# Mutations in a minibinder against a DUF411 domain-containing protein

The target is a DUF411 domain-containing protein from Gammaproteobacteria.

Target sequence: MKIVKSFLAAGLLAINAGVSAEEAAEITVYRSPTCSCCEKWLAHLQQDKFTVKDIVIGDIQAIKAKYGVTAELASCHTAIINGYVIEGHVPAGDIRTLLKSKPKVVGIAVPGMPAGTPGMEMGTKKEAYDVVSFDAQHRVQVFNSYQGSQ

Starting binder sequence: QVREREISRDEALRILRDAGLDLDPDDYPSLFQPAEILEDGDDIFIPAAFRRRDGIIVFIFGNLRTRDLSLSQ

Co-folded model of the target and the binder:
Amino acid sequence: MKIVKSFLAAGLLAINAGVSAEEAAEITVYRSPTCSCCEKWLAHLQQDKFTVKDIVIGDIQAIKAKYGVTAELASCHTAIINGYVIEGHVPAGDIRTLLKSKPKVVGIAVPGMPAGTPGMEMGTKKEAYDVVSFDAQHRVQVFNSYQGSQ
Amino acid sequence: QVREREISRDEALRILRDAGLDLDPDDYPSLFQPAEILEDGDDIFIPAAFRRRDGIIVFIFGNLRTRDLSLSQ
Repeated sequence: MKIVKSFLAAGLLAINAGVSAEEAAEITVYRSPTCSCCEKWLAHLQQDKFTVKDIVIGDIQAIKAKYGVTAELASCHTAIINGYVIEGHVPAGDIRTLLKSKPKVVGIAVPGMPAGTPGMEMGTKKEAYDVVSFDAQHRVQVFNSYQGSQ
Repeated sequence: QVREREISRDEALRILRDAGLDLDPDDYPSLFQPAEILEDGDDIFIPAAFRRRDGIIVFIFGNLRTRDLSLSQ
């Protein structure tokens, strides 16, 4: 009876390739020290397996100006991932869609603080809202839409 | 059941002051978005966004029952 040597290292061929790159995407979040709804949004991202770098600063307006966030798009925090700006309480799924589709935009935003967005849970209240994209010429387009509750 | 009502800038500033966040009305001349009171059971939420005199937008989220107030700009 011959014992077959298991030197078939066929499983070593290039299987290393796919795992770390997509899961290693780090999102850097700038927020005020007094923003508790920002903390809830960070937790939402972590539940979706984002790696979060949380930067608490006193002057978030300087960050918004640096990254081209206008007052009309502004929310309570500003985040950066893979060169995209993420403004406000953007659902993790829309960030994933952005990273997959790689549109030629500056970023995506949920302006203001609509009730029912991730981190803005106010009982059962859910406002209708859009996630919008914006570009370097400040052009705004609907990226995704969410229905409200009554 | 959720009950909601829109409130004025002046009412929002008064409610926030009574809850411990004293914003000078002269520095906050207008709302960035409509201010609301949202009642859901015992919770009383006040989401607000103010335009400050220098053009900066200040965001406030609060629960008046717990007196948890969040401010970001």

All structures and binding effects are computational predictions, without experimental confirmation.

## 1. F59Y/S72F

In the F59Y/S72F variant, the predicted interaction with the target is weakened. Originally, F59 packs against target A74, S75, C76, G112 and M113, while S72 hydrogen-bonds to target S32 and the C76 backbone. The variant cannot be placed reliably, so neither mutation can be singled out, and the parent sequence is retained.

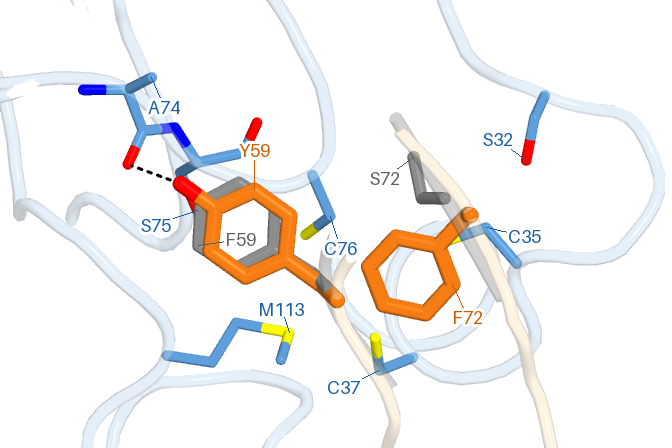
F59Y/S72F near target S32, C35, C76 and M113, with old side chains gray, new ones orange and target residues blue. Each close-up shows one of several predicted models, with close polar atoms joined by dashes; the description keeps to bonds found in a majority of the models.

## 2. P47R

The P47R variant is predicted to be a far better binder than the parent sequence. Proline touches only target M122. Arginine also packs against target M113 and M120, hydrogen-bonds to the M113 backbone and forms a salt bridge with E127. Its long stem and charged tip appear to suit these methionines and the nearby acid, despite the like charge of target K125. P47R is carried forward.

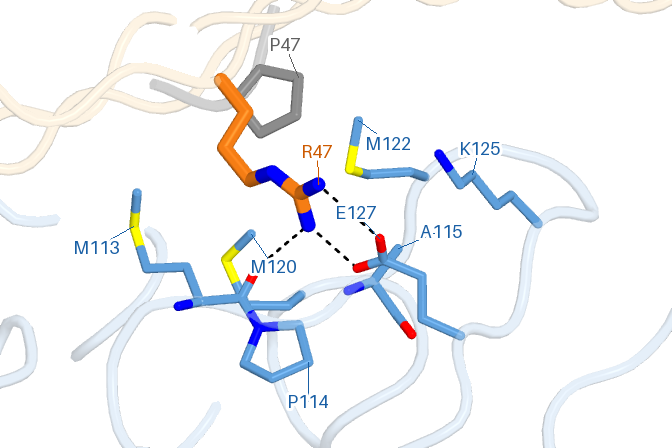
P47R with target M113, M120, M122, K125 and E127.

## 3. I56H/L71Q/S72H

According to the model, I56H/L71Q/S72H sharply decreases binding. The histidines keep their predecessors' contacts, position 56 with target Q61 and position 72 with C35 and C76. Q71 still pairs with the target T34 backbone and gains a bond to S32, but loses the pairing with C35. Disturbed backbone pairing may contribute, although no single mutation can be blamed. All three are discarded.

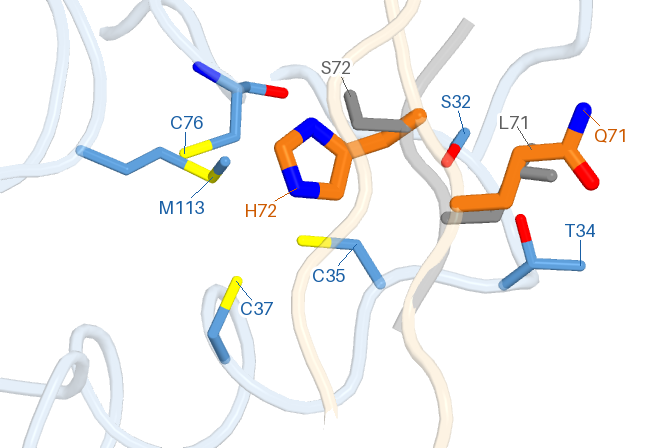
S72H and L71Q with target S32, T34, C35 and C76.

## 4. F59S

Given F59S, the binder is predicted to bind worse. Phenylalanine covers target A74, S75, C76, G112 and M113, whereas serine reaches only M113. This patch of mostly small residues appears to need a large hydrophobic partner, and F59 stays.

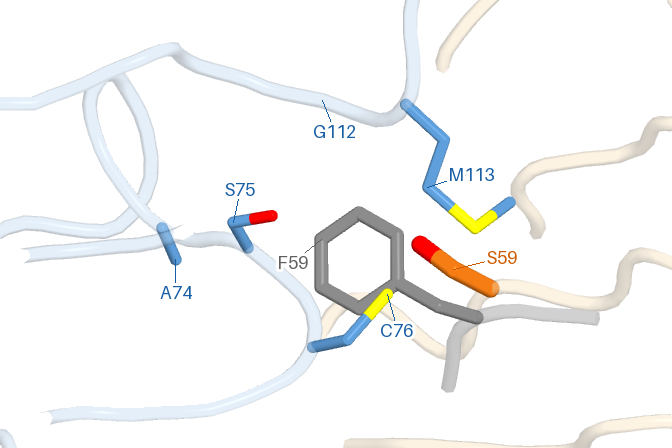
F59S with target A74, S75, C76, G112 and M113.

## 5. L38P

With L38P, the modelled interaction is greatly weakened. L38 lies in the binder's second strand and packs against target M122 and K125. Proline lacks a backbone amide hydrogen and may distort that strand, but the variant's binding mode is too uncertain to confirm this. The mutation is rejected.

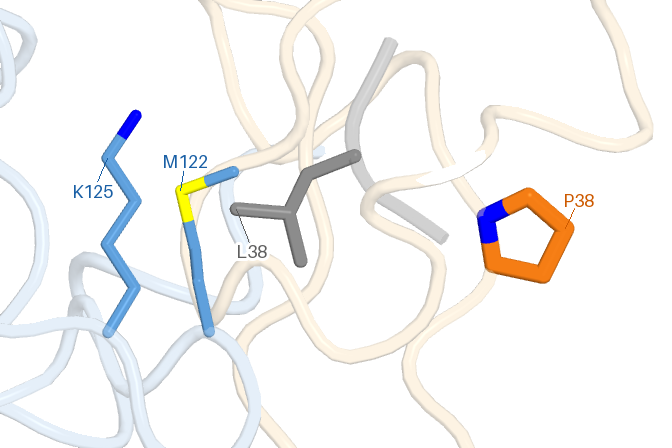
L38P laid onto the earlier design's pose, with target M122 and K125.

## 6. S70V

The S70V variant is expected to be a much worse binder than the parent sequence. S70, in the fifth strand, hydrogen-bonds to the backbone of target S36 and C37. Valine still packs in this area but makes neither bond, and neighboring L71 loses its backbone pairing with target T34. The serine hydroxyl probably anchors this strand, and S70 is retained.

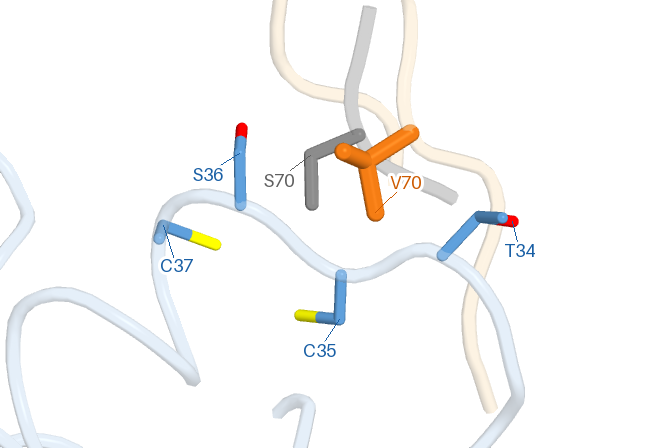
S70V with target T34, C35, S36 and C37.

## 7. D40E

In the model, D40E increases binding. Aspartate, in the second strand, contacts target G123 and hydrogen-bonds to the T124 backbone. Glutamate keeps these interactions and adds packing against T124 and a hydrogen bond to its side chain, suggesting that extra reach helps. A salt bridge from binder R51 to target E72 disappears, so it seems dispensable. D40E joins the parent sequence.

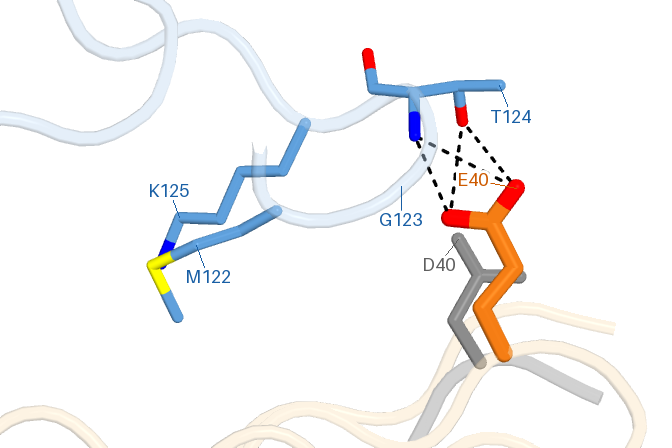
D40E with target M122, G123, T124 and K125.

## 8. L38G

If the binder carries L38G, it is expected to bind worse. Glycine gives up leucine's packing against target M122 and K125 and makes no lasting contact. The lost hydrophobic surface is a plausible cause, perhaps along with a more flexible strand. L38 stays.

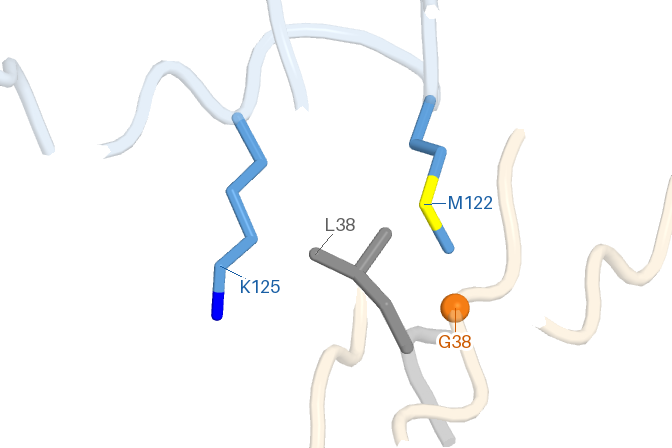
L38G with target M122 and K125.

## 9. L38F

In the L38F variant, the predicted interaction is essentially preserved. Phenylalanine packs against target M122 and K125 as leucine does, although binder E36 loses its salt bridge with K125. Together with the proline and glycine results, this suggests a need for hydrophobic bulk with some freedom of shape. The parent sequence is unchanged.

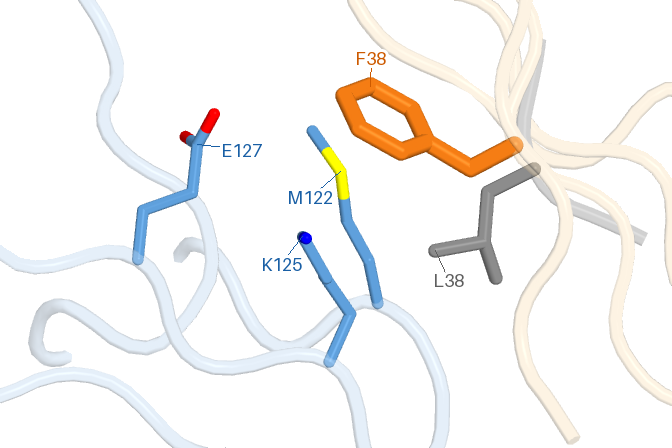
L38F with target M122, K125 and E127.

## 10. I56V/L71R

The I56V/L71R variant is predicted to be a better binder than the parent sequence. V56 packs against target Q61 as isoleucine does, and R71 keeps leucine's backbone hydrogen bonds to target T34 and C35. The contacts do not explain the gain or reveal which mutation supplies it. Both are carried forward.

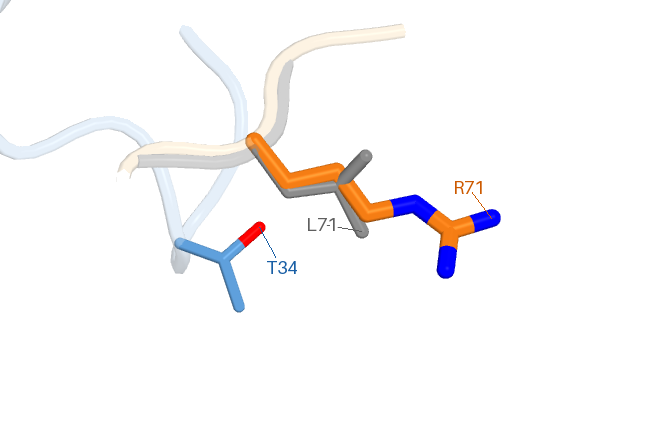
L71R with target T34.

## 11. V2Y/E4S/S30A

According to the model, V2Y/E4S/S30A increases binding. V2, in the N-terminal loop, only grazes target T124, whereas tyrosine packs against K125 and hydrogen-bonds to Q150. S4 gives up glutamate's salt bridge with target K125, and position 30 makes no stable contact before or after. The tyrosine's reach is a plausible source of the gain, but this step does not isolate it. All three mutations are kept.

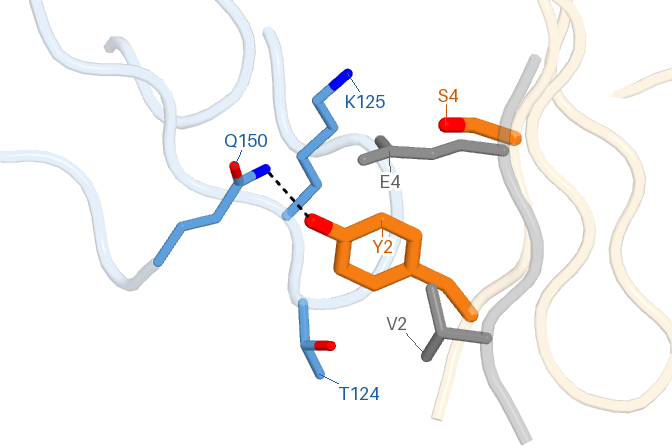
V2Y and E4S with target T124, K125 and Q150.

## 12. D68A

With D68A, the binder is predicted to bind about as well as before. D68, in the fifth strand, has only marginal contact with target S36, and alanine has none that persists. Binder S70 loses its bond to the target C37 backbone while Q33 gains one to the M113 backbone. The aspartate appears to contribute little, and the mutation is not adopted.

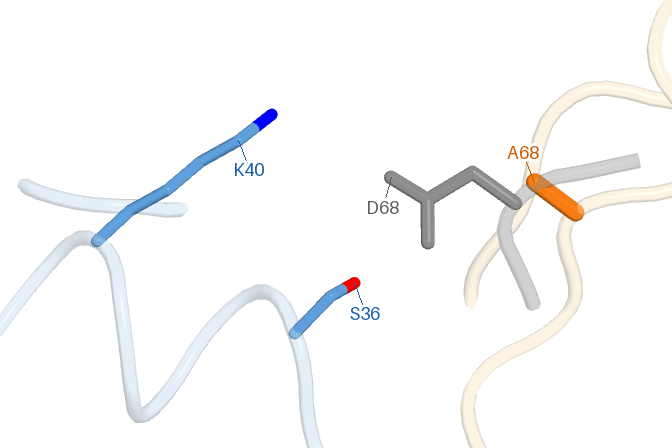
D68A with target S36 and K40.

## 13. E40R

In the E40R variant, the computed interaction is greatly weakened. Arginine loses glutamate's packing and hydrogen bonds at target G123 and T124. Nearby, binder L38 loses contact with target K125, and F45 with M122 and G123. A long cation that cannot accept hydrogen bonds may be a poor fit for this lysine-bearing loop. E40 stays.

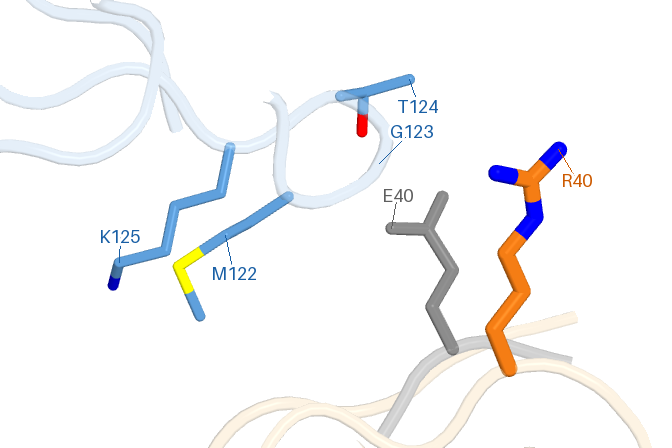
E40R with target M122, G123, T124 and K125.

## 14. F32L

The F32L variant is expected to be about as good a binder as the parent sequence. F32, in a loop, only brushes target A71. Leucine makes no consistent contact, and binder I57 now packs against A71. The ring appears peripheral to the interface, and the parent sequence is retained.

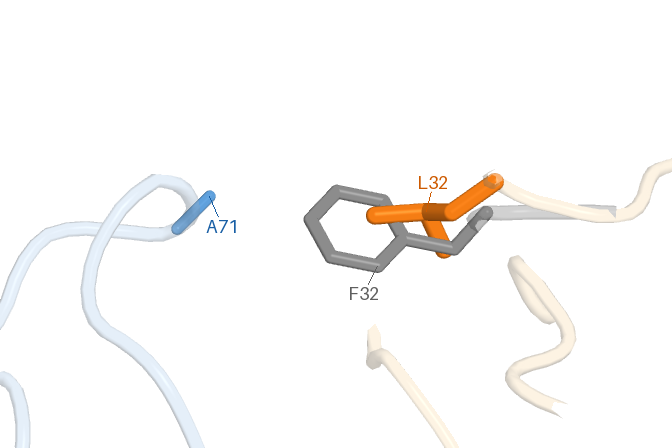
F32L with target A71.

## 15. E40Q

In the model, E40Q leaves binding essentially unaffected. Glutamine reproduces glutamate's packing against target G123 and T124 and its hydrogen bonds to T124. Set beside the shorter aspartate and the longer, cationic arginine, this suggests that reach and hydrogen bonding matter more than negative charge. E40 is retained.

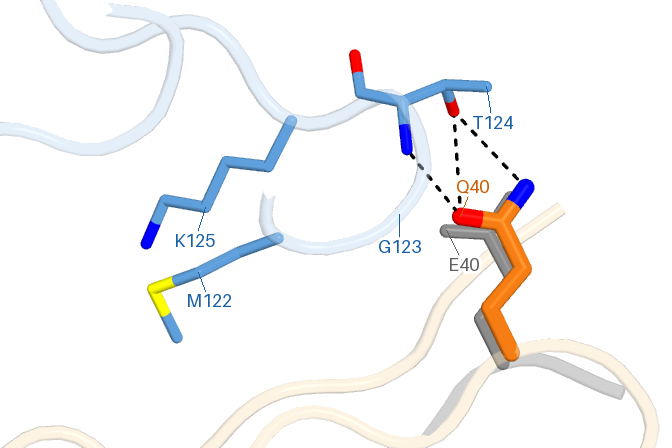
E40Q with target M122, G123, T124 and K125.

## 16. Y2I/R71P

Given Y2I/R71P, the binder is expected to bind worse. I2 packs against target G123 in place of tyrosine's contacts with K125 and Q150. P71, lacking an amide hydrogen, loses the backbone bonds to target T34 and C35. Binder E40 also loses its hydrogen bonds to target T124. Either mutation could be responsible, and both are discarded.

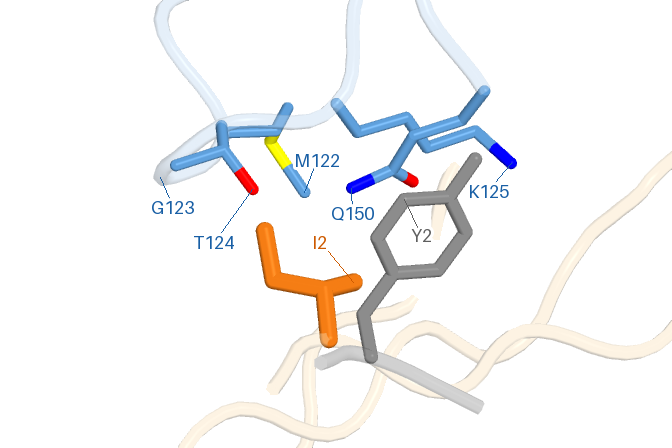
Y2I with target G123, T124, K125 and Q150.

## Final design

The best design comes from step 11 and carries V2Y/E4S/S30A/D40E/P47R/I56V/L71R. Its interface is modelled with confidence, and it is predicted to bind far better than the starting design.

Final binder sequence: QYRSREISRDEALRILRDAGLDLDPDDYPALFQPAEILEEGDDIFIRAAFRRRDGVIVFIFGNLRTRDLSRSQ

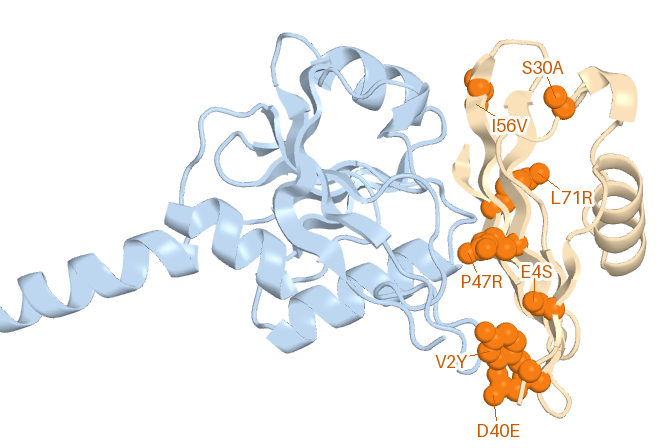
The final complex, with the target pale blue, the binder pale orange and side chains that differ from the start as orange spheres.

## What the predictions favor

At target M113, M120, M122 and E127, the predictions favor arginine at binder position 47, which combines packing with a salt bridge and gives the largest predicted gain. Along the target loop from M122 to K125, they favor leucine or phenylalanine at position 38 and glutamate or glutamine at 40. Binder F45 and F61 also pack against target M122 but were not varied. The target patch around C76 and G112 appears to need a large hydrophobic group, supplied by F59.

At target T34 to C37, the predictions favor serine at binder position 70 and, apparently, a residue at 71 that preserves backbone pairing. Y2, S4, A30, V56 and R71 are supported only in combination, while positions 32 and 68 tolerate the smaller residues tried.

The predictions argue against proline or glycine at 38, arginine at 40, serine at 59 and valine at 70. Bulky residues at 72 and proline at 71 also warrant caution, although they were tested only alongside other mutations.